# Side-chain changes in a minibinder against a glyoxylase-like hydrolase

The target was a glyoxylase-like metal-dependent hydrolase (beta-lactamase superfamily II) from Pseudomonadota.

Target sequence: MAFLTEPDPKRGVALPIVPGISRIVANNPSLMTYHGTNTYLIEAADGFVVLDPGPDDDDHLKDILTATQGRVSAILLSHTHPDHLGATAALKARTGAATCAFHLSANPAFAPDVLLMDGETVAGMTAIHTPGHASDHLCFARSDGLVFSADHVMSWSSSIVSPPGGDMAAYVASLRLMLSRDDQLYLPGHGPPLMNPRPYVKELLNHRLKREQAILQTLRKAPHTTWDLVDRLYSKSHPWLRRAAERNVVAHLLKMQAEGLVLNDGECWWSNEASSCPHGGMLSSARTSETQLQLSKGGRP

Starting binder sequence: SGEHFDDDQLIALLKQLKKDLEAGRFDDELITKVFEQAFDSNDIEVQFLLHQVVFIIAFKIGDKDILQDYF

Modelled complex:
């Protein structure tokens, strides 16, 4: 898997990408945000559409206002994580622009002015619900094959998909949805533009499916606890990182359980194709919803 | 060791850990105590900070499996 890199971008100015689209990179660089959040400025007849205003940073807000001359016709949010949402309230207060985001916000403190449904048109683009990284995540697609992919598909790194905030089944379904389209350019929430994204998205999907298949094949041989799977599949990981590994394993297990591929008794997991249950006969159906909720409690270790 | 941290305390400790780790300072006991409780928190800010601290540790240690699978 080859991730794209770029030189540290100039801060404080709008950097052109294609005709009518520029970005301002927020000054929130980190190992997780790369050079910082990409705030996109999209030219419109009556000013600019601003996608993902970035973190709560007064200097970044001033840079957006300078580059748009305060003429903002709409504020779009790909999702409500703080590094995308943070400057939204202040930008709205300074410009009067309506906020547009997915109708079911993952952040209970945020309510958009315009509630977007999957498939709706906003600012000449189609809003596509792409949950997985975040439950309220939207891509915005233009008819010419340009997609603002935000944090669903990033060029510089893979996206976080782990409980409680992430949903691996939704993420895989969203990758398949985007692969069913014929788009030519992704503009991500972090990192450089991604040209010809289809092969790259196929590789992201394949990496997720390979890990999931490894878990399933391990369970086909014998029942395992979640911690048995962590110790087997992340044997070189430092003990501090065991809980992070557990979250990824649980994300895959929950997806496979929902698909009917694995079963659980509150302690051990096993393949639905295996004849061995760790406790022998079962008293009831293997598909119980209370089992899913109880598996997220890691208070024992 | 046995000390319980509420969400406001976890936020403050995770911010301190982030700052220390970015400067190359590892407080093994503090990392262990905070991680034992932070993963179980349902607070959105705790989880946001926790992900950042986990990433810094995975990156500094060079744990490619965690970096590829978790992030």
């Amino acid at each position: 898997m080859a991730f794209l890199t770029e030189p540290d971008p100039k801060r404080g100015v709008a950097l052109p990408i294609v005709p009518g689209i520029s970005r301002i990179v927020a000054n929130n660089p980190s190992l997780m945000t790369y050079h910082g959040t990409n705030t996109y400025l999209i030219e419109a007849a009556d000013g600019f559409v601003v996608l993902d205003p970035g973190p709560d940073d007064d200097d970044h807000l001033k840079d957006i206002l300078t580059a748009t001359q305060g003429r903002v016709s709409a504020i779009l949010l790909s999702h409500t994580h703080p590094d995308h949402l943070g400057a939204t309230a202040a930008l709205k207060a300074r410009t009067g622009a309506a906020t547009c985001a997915f109708h079911l916000s993952a952040n209970p403190a945020f309510a958009p002015d315009v509630l977007l449904m999957d498939g709706e048109t906003v600012a000449g683009m189609t809003a596509i619900h792409t949950p997985g990284h975040a439950s309220d995540h939207l891509c915005f697609a233009r008819s010419d094959g340009l997609v603002f992919s935000a944090d669903h598909v990033m060029s510089w790194s893979s996206s976080i998909v782990s409980p409680p905030g992430g949903d691996m089944a939704a993420y895989v379904a969203s990758l398949r949805l985007m692969l069913s389209r014929d788009d030519q350019l992704y503009l991500p929430g972090h990192g450089p533009p991604l040209m010809n994204p289809r092969p790259y998205v196929k590789e992201l999907l394949n990496h997720r499916l390979k890990r999931e298949q490894a878990i399933l094949q391990t369970l086909r041989k014998a029942p395992h606890t979640t911690w048995d799977l962590v110790d087997r599949l992340y044997s070189k990981s430092h003990p501090w990182l065991r809980r992070a590994a557990e979250r990824n394993v649980v994300a895959h297990l929950l997806k496979m359980q929902a698909e009917g591929l694995v079963l659980n008794d509150g302690e051990c997991w096993w393949s639905n194709e295996a004849s061995s249950c760790p406790h022998g006969g079962m008293l009831s159906s293997a598909r119980t919803s209370e089992t899913q909720l109880q598996l997220s409690k890691g208070g024992r270790p | 060791s046995g000390e319980h941290f509420d969400d406001d305390q976890l936020i403050a400790l995770l911010k301190q850990l982030k700052k220390d780790l970015e400067a190359g300072r590892f407080d093994d006991e503090l990392i262990t105590k905070v991680f034992e409780q932070a993963f179980d928190s349902n607070d959105i800010e705790v989880q946001f900070l926790l992900h950042q601290v986990v990433f810094i540790i995975a990156f500094k240690i060079g744990d490619k499996d965690i970096l590829q699978d978790y992030f």

All structures and binding outcomes described here were predicted by computation, not measured.

## The target's Pro82 loop and Arg211

The first design changed binder Phe48, which rested against target Pro82 from helix 3, to Tyr. Predicted binding remained comparable. The tyrosine reached target His81, Pro82 and Asp83 and hydrogen-bonded to Asp83, a gain perhaps offset by the cost of removing water from polar groups. The starting binder remained the template, the best design so far and the basis for the next.

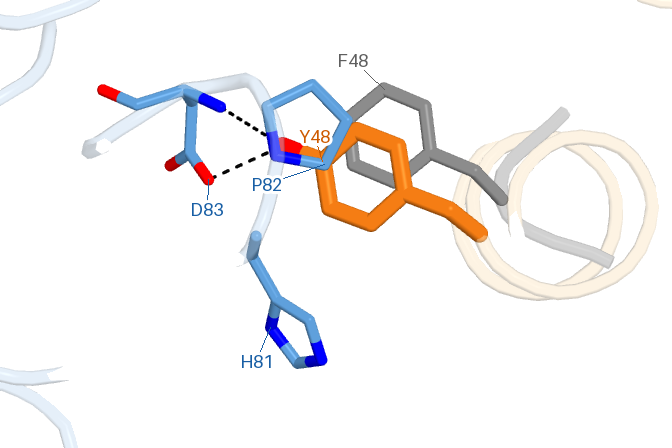
Binder Phe48 to Tyr beside target His81, Pro82 and Asp83, with the old side chain gray, the new one orange and target residues blue. Here and below, any dashes link polar atoms that lie close in one sampled model; only those that persist from model to model count as bonds in the text.

The next design changed binder Phe35 to Tyr and Asp65 to Lys. Phe35 had touched target Trp240, while Asp65 had formed a salt bridge with target Arg211 and touched Tyr234. In the prediction, this variant bound about as strongly as the template, which was retained. Tyr35 and Lys65 hydrogen-bonded to the target backbone at Trp240 and Leu233, respectively, possibly compensating for the positive charge now beside Arg211.

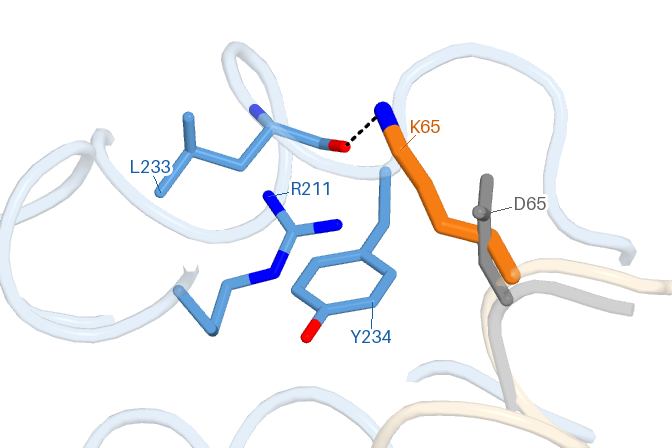
Binder Asp65 to Lys, with target Arg211, Leu233 and Tyr234.

## The target's Trp240 loop and Leu31–Met32 patch

Binder Thr32, hydrogen-bonded to target Trp240, was changed to Tyr, and binder Gln52, lying against target Met32, to Glu. The pair seemed to enhance predicted affinity, and this design became the template. Tyr32 in helix 2 contacted both Pro239 and Trp240 of the target, and binder Asp28 gained a hydrogen bond to Trp240. Glu52 kept its predecessor's contact. An aromatic ring plausibly suited the proline and tryptophan surfaces, although the changes were not tested separately.

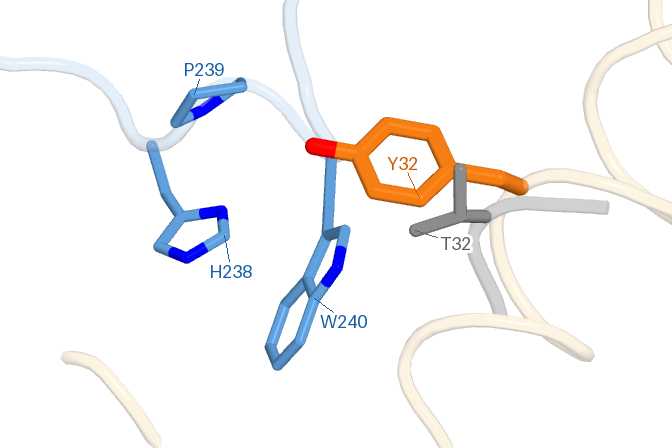
Binder Thr32 to Tyr, with target His238, Pro239 and Trp240.

Binder Glu52 to Trp, Ile57 to Leu and Tyr70 to Trp were then combined. On the target, Glu52 had touched Met32; Ile57, Trp240 and Leu241; and Tyr70, Ser162, Ala244 and Arg247. The modelled binder underperformed the template and was set aside. The new residues kept the same partners, except that Trp70 lost Ser162. Bulky tryptophans or the differently branched leucine may have fitted less well, but the contacts identified no clear cause.

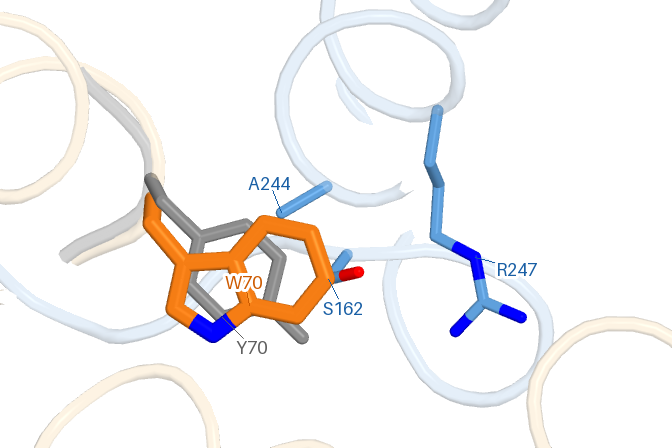
Binder Tyr70 to Trp, with target Ser162, Ala244 and Arg247.

Another design changed binder Tyr32, which covered target Pro239 and Trp240, to Thr, and binder Phe59, which touched target Leu31, to Pro. Computed binding deteriorated, so neither was kept. Thr32 only grazed Trp240, while Pro59 still met Leu31, and binder Phe39 and Gln47 lost hydrogen bonds to target Arg247. Either the loss of aromatic surface or strain from a proline in helix 3 could have been responsible.

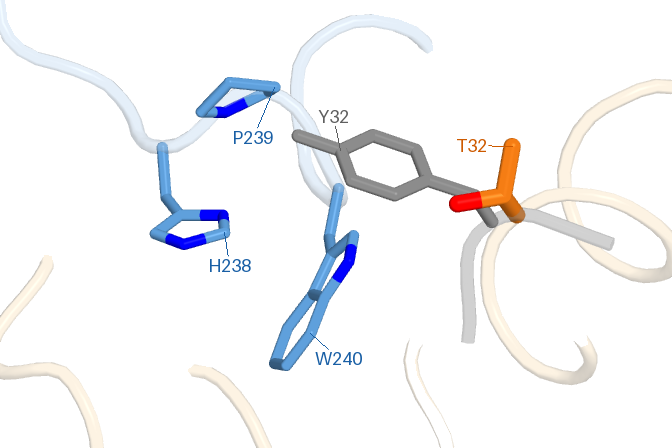
Binder Tyr32 to Thr, with target His238, Pro239 and Trp240.

Binder Phe55, seated against target Leu31 and Met32 from helix 3, was changed on its own to Leu. The variant was predicted to bind more strongly and became the template. Leu55 kept both partners, while binder Phe48 gained contact with target Met32 and binder Gln47 with target Pro164. The smaller hydrophobic side chain may have let the helix settle more favorably, despite some contacts lost elsewhere.

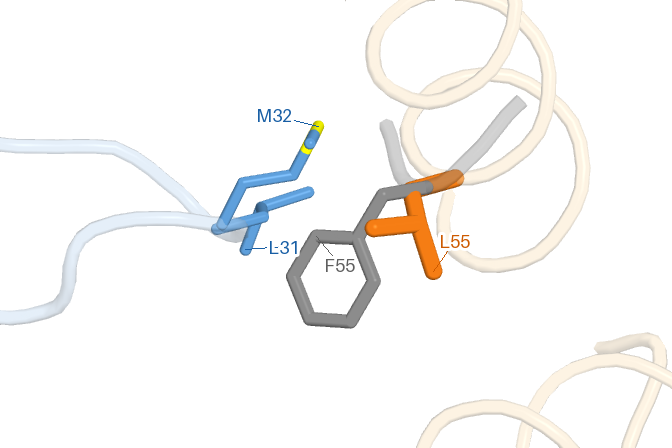
Binder Phe55 to Leu, with target Leu31 and Met32.

## The surface between target Met32 and Asp83

Binder Phe48 to Tyr was tried again, now that the phenylalanine touched target Met32, Pro82 and Asp83. The change seemed to leave computed affinity intact and was not adopted. Tyrosine met the same residues without a hydrogen bond, suggesting that its hydroxyl added little.

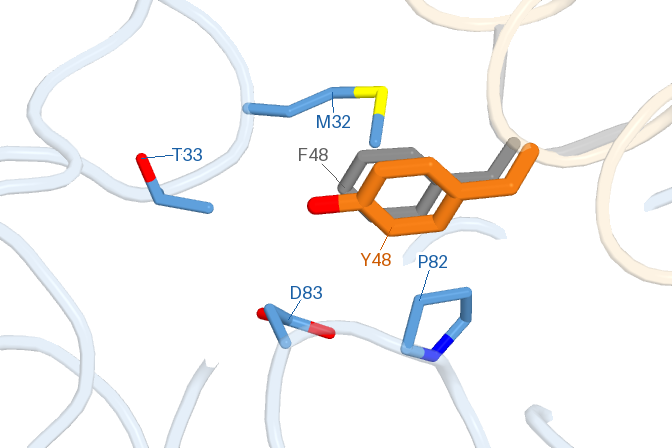
Binder Phe48 to Tyr, with target Met32, Thr33, Pro82 and Asp83.

Phe48 to Tyr was next combined with binder Leu21 to Ala and Glu36 to Asp. Leu21 in helix 1 had made no consistent target contact, and Glu36 in helix 2 had only brushed target Arg243. This binder outperformed the template in the prediction and replaced it. Asp36 formed a backbone hydrogen bond to Arg243, Tyr48 kept the phenylalanine's partners, and Ala21 remained outside the interface. Binder Ile61 and Asp63 also gained contacts with the target's Trp240 loop. Because Tyr48 alone had been neutral, the gain probably required at least one of the other changes.

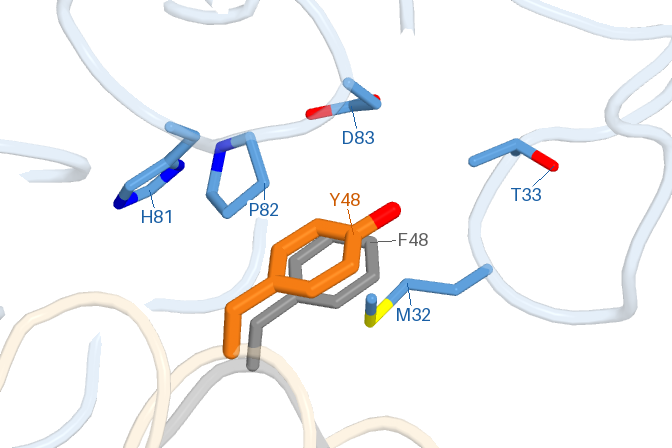
Binder Phe48 to Tyr, with target Met32, Thr33, His81, Pro82 and Asp83.

## Binder helices 2 and 3 around target Trp240, Arg243 and Leu31

Binder Ile31 to Met, Tyr32 to Ser and Ile57 to Leu all altered residues touching target Trp240. Predicted binding deteriorated, and the template stood. Binder Met31 and Leu57 kept their contacts, but Ser32 lost target Pro239 and scarcely reached Trp240, and the hydrogen bond from binder Asp28 disappeared. This was consistent with a preference for a ring at position 32, although Leu57 had also appeared in an earlier design with weaker predicted binding.

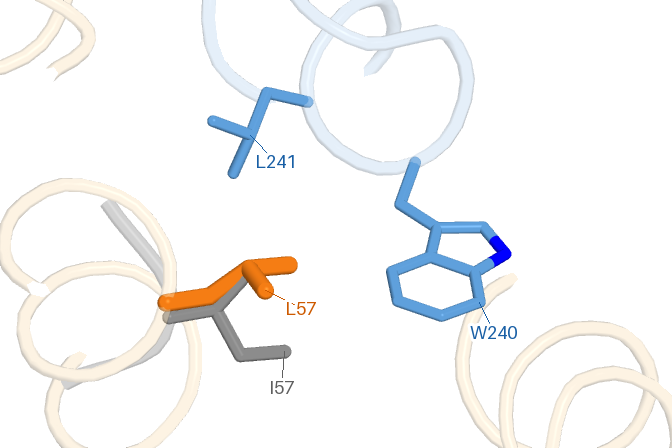
Binder Ile57 to Leu, with target Trp240 and Leu241.

The following design changed binder Ile31 to Leu, Asp40 to Leu and Leu55 to Phe. On the target, the first had touched Trp240, the second had formed a salt bridge with Arg243, and the third had met Leu31 and Met32. The variant was expected to bind less strongly and was dropped. Leu40 gave up the salt bridge for faint contact with target Pro164 and Arg247, while the other changed positions kept their partners. Reversing the previously favorable change at position 55 probably contributed.

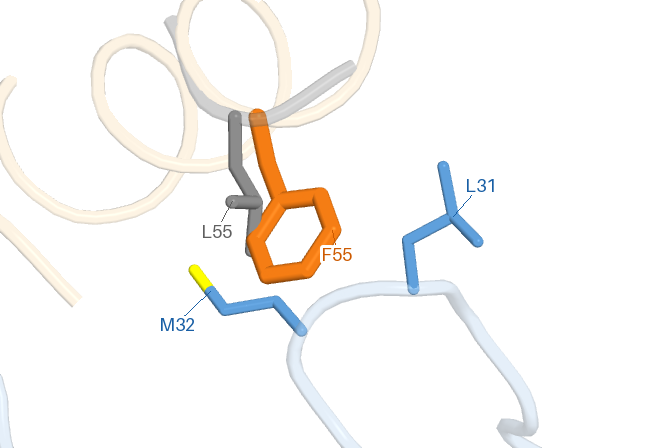
Binder Leu55 to Phe, with target Leu31 and Met32.

Binder Asp28, hydrogen-bonded to target Trp240 from helix 2, was changed to Asn. This seemed to leave modelled affinity intact, and the template kept Asp. Asn28 preserved the hydrogen bond, suggesting that a negative charge was unnecessary there.

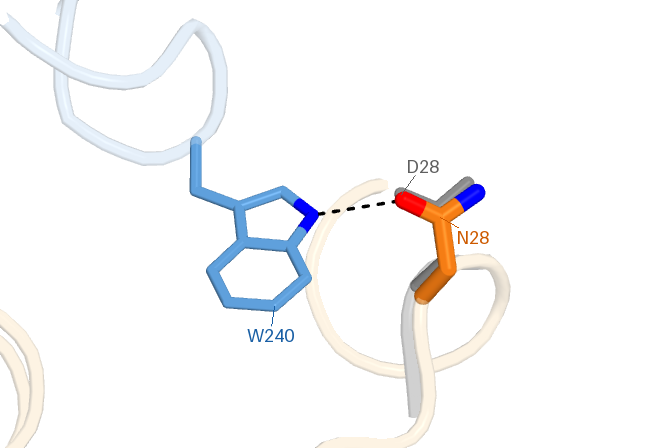
Binder Asp28 to Asn, with target Trp240.

Binder Phe26, a loop residue resting on target Trp240, was changed to Val. The resulting binder was predicted to perform like the template and was not carried forward. Valine still reached Trp240, so a smaller hydrophobic group apparently sufficed.

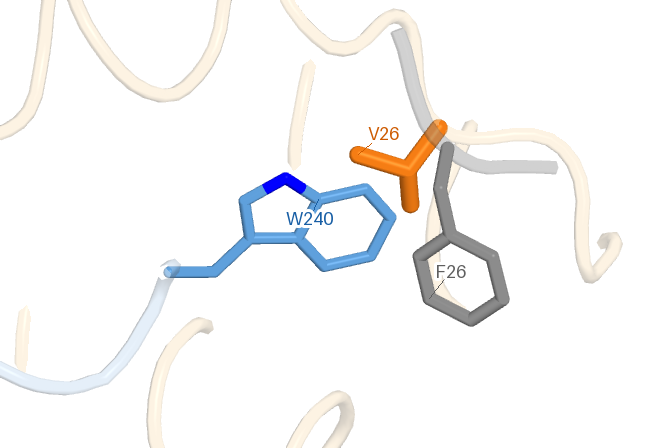
Binder Phe26 to Val, with target Trp240.

Binder Asp36 to Trp was then paired with Phe39 to Gln in helix 2. Asp36 had made a backbone hydrogen bond to target Arg243, and Phe39 had lain across target Arg243, Ala244 and Arg247. Computed binding deteriorated sharply, and the design was discarded. Trp36 leaned on Arg243 without the hydrogen bond, while Gln39 hydrogen-bonded to Arg243 but lost Ala244. The new polar contacts probably could not replace a ring covering alanine and the arginines' hydrocarbon stems, although the bulk of Trp36 may also have mattered.

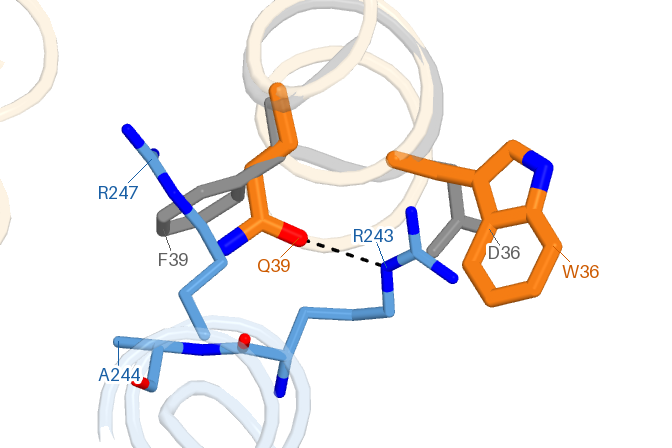
Binder Phe39 to Gln and Asp36 to Trp, with target Arg243, Ala244 and Arg247.

Binder Tyr32, in contact with target Pro239 and Trp240, was changed to Phe, and binder Asp40, the salt-bridge partner of target Arg243, to Ile. The variant was predicted to bind about as strongly, leaving the template unchanged. Phe32 kept both contacts, while Ile40 instead touched target Lys297 and Gly298. Neither the tyrosine hydroxyl nor the salt bridge appeared essential, though opposing effects could have cancelled.

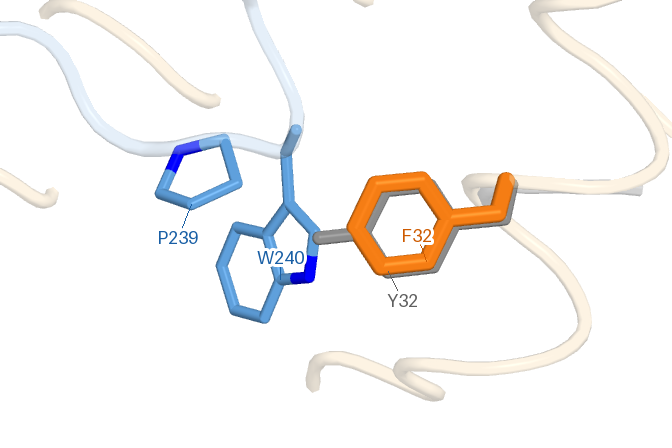
Binder Tyr32 to Phe, with target Pro239 and Trp240.

## The whole interface

The best design was the eighth, which carried Leu21 to Ala, Thr32 to Tyr, Glu36 to Asp, Phe48 to Tyr, Gln52 to Glu and Phe55 to Leu. Its predicted binding was far better than that of the starting binder, and its interface was modelled with confidence.

Final binder sequence: SGEHFDDDQLIALLKQLKKDAEAGRFDDELIYKVFDQAFDSNDIEVQYLLHEVVLIIAFKIGDKDILQDYF

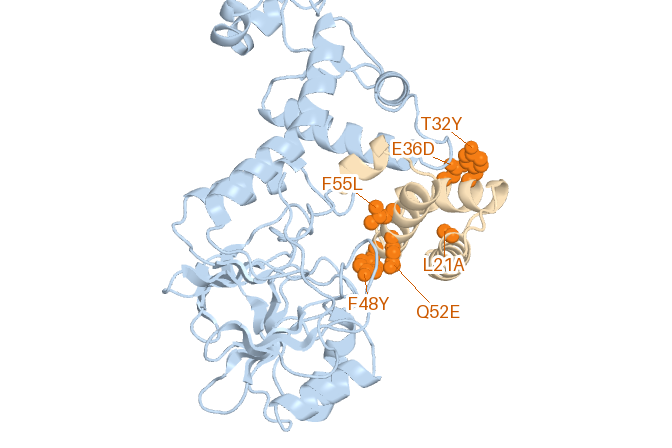
The final complex, with the target pale blue, the binder pale orange and side chains that differ from the start shown as orange spheres.

The predictions favored a largely hydrophobic enclosure of target Trp240, formed by binder positions 26, 31, 57 and 61 together with Tyr or Phe at 32 and a hydrogen-bonding Asp or Asn at 28. They preferred Leu to Phe at binder position 55, against target Leu31 and Met32, the only gain traced to a single change. Either Phe or Tyr served at binder position 48, and the best design presented Phe39 and Asp36 to the target's Arg243 helix. Binder Asp63, Ile66 and Asp69 extended the interface around target Tyr234 and Ser237 but were never varied.

The predictions disfavored designs with small polar residues at binder position 32, Pro at 59, Leu at 57, Trp at 52 and 70, and especially Gln39 with Trp36. These all came from combined changes, so their individual costs remained uncertain.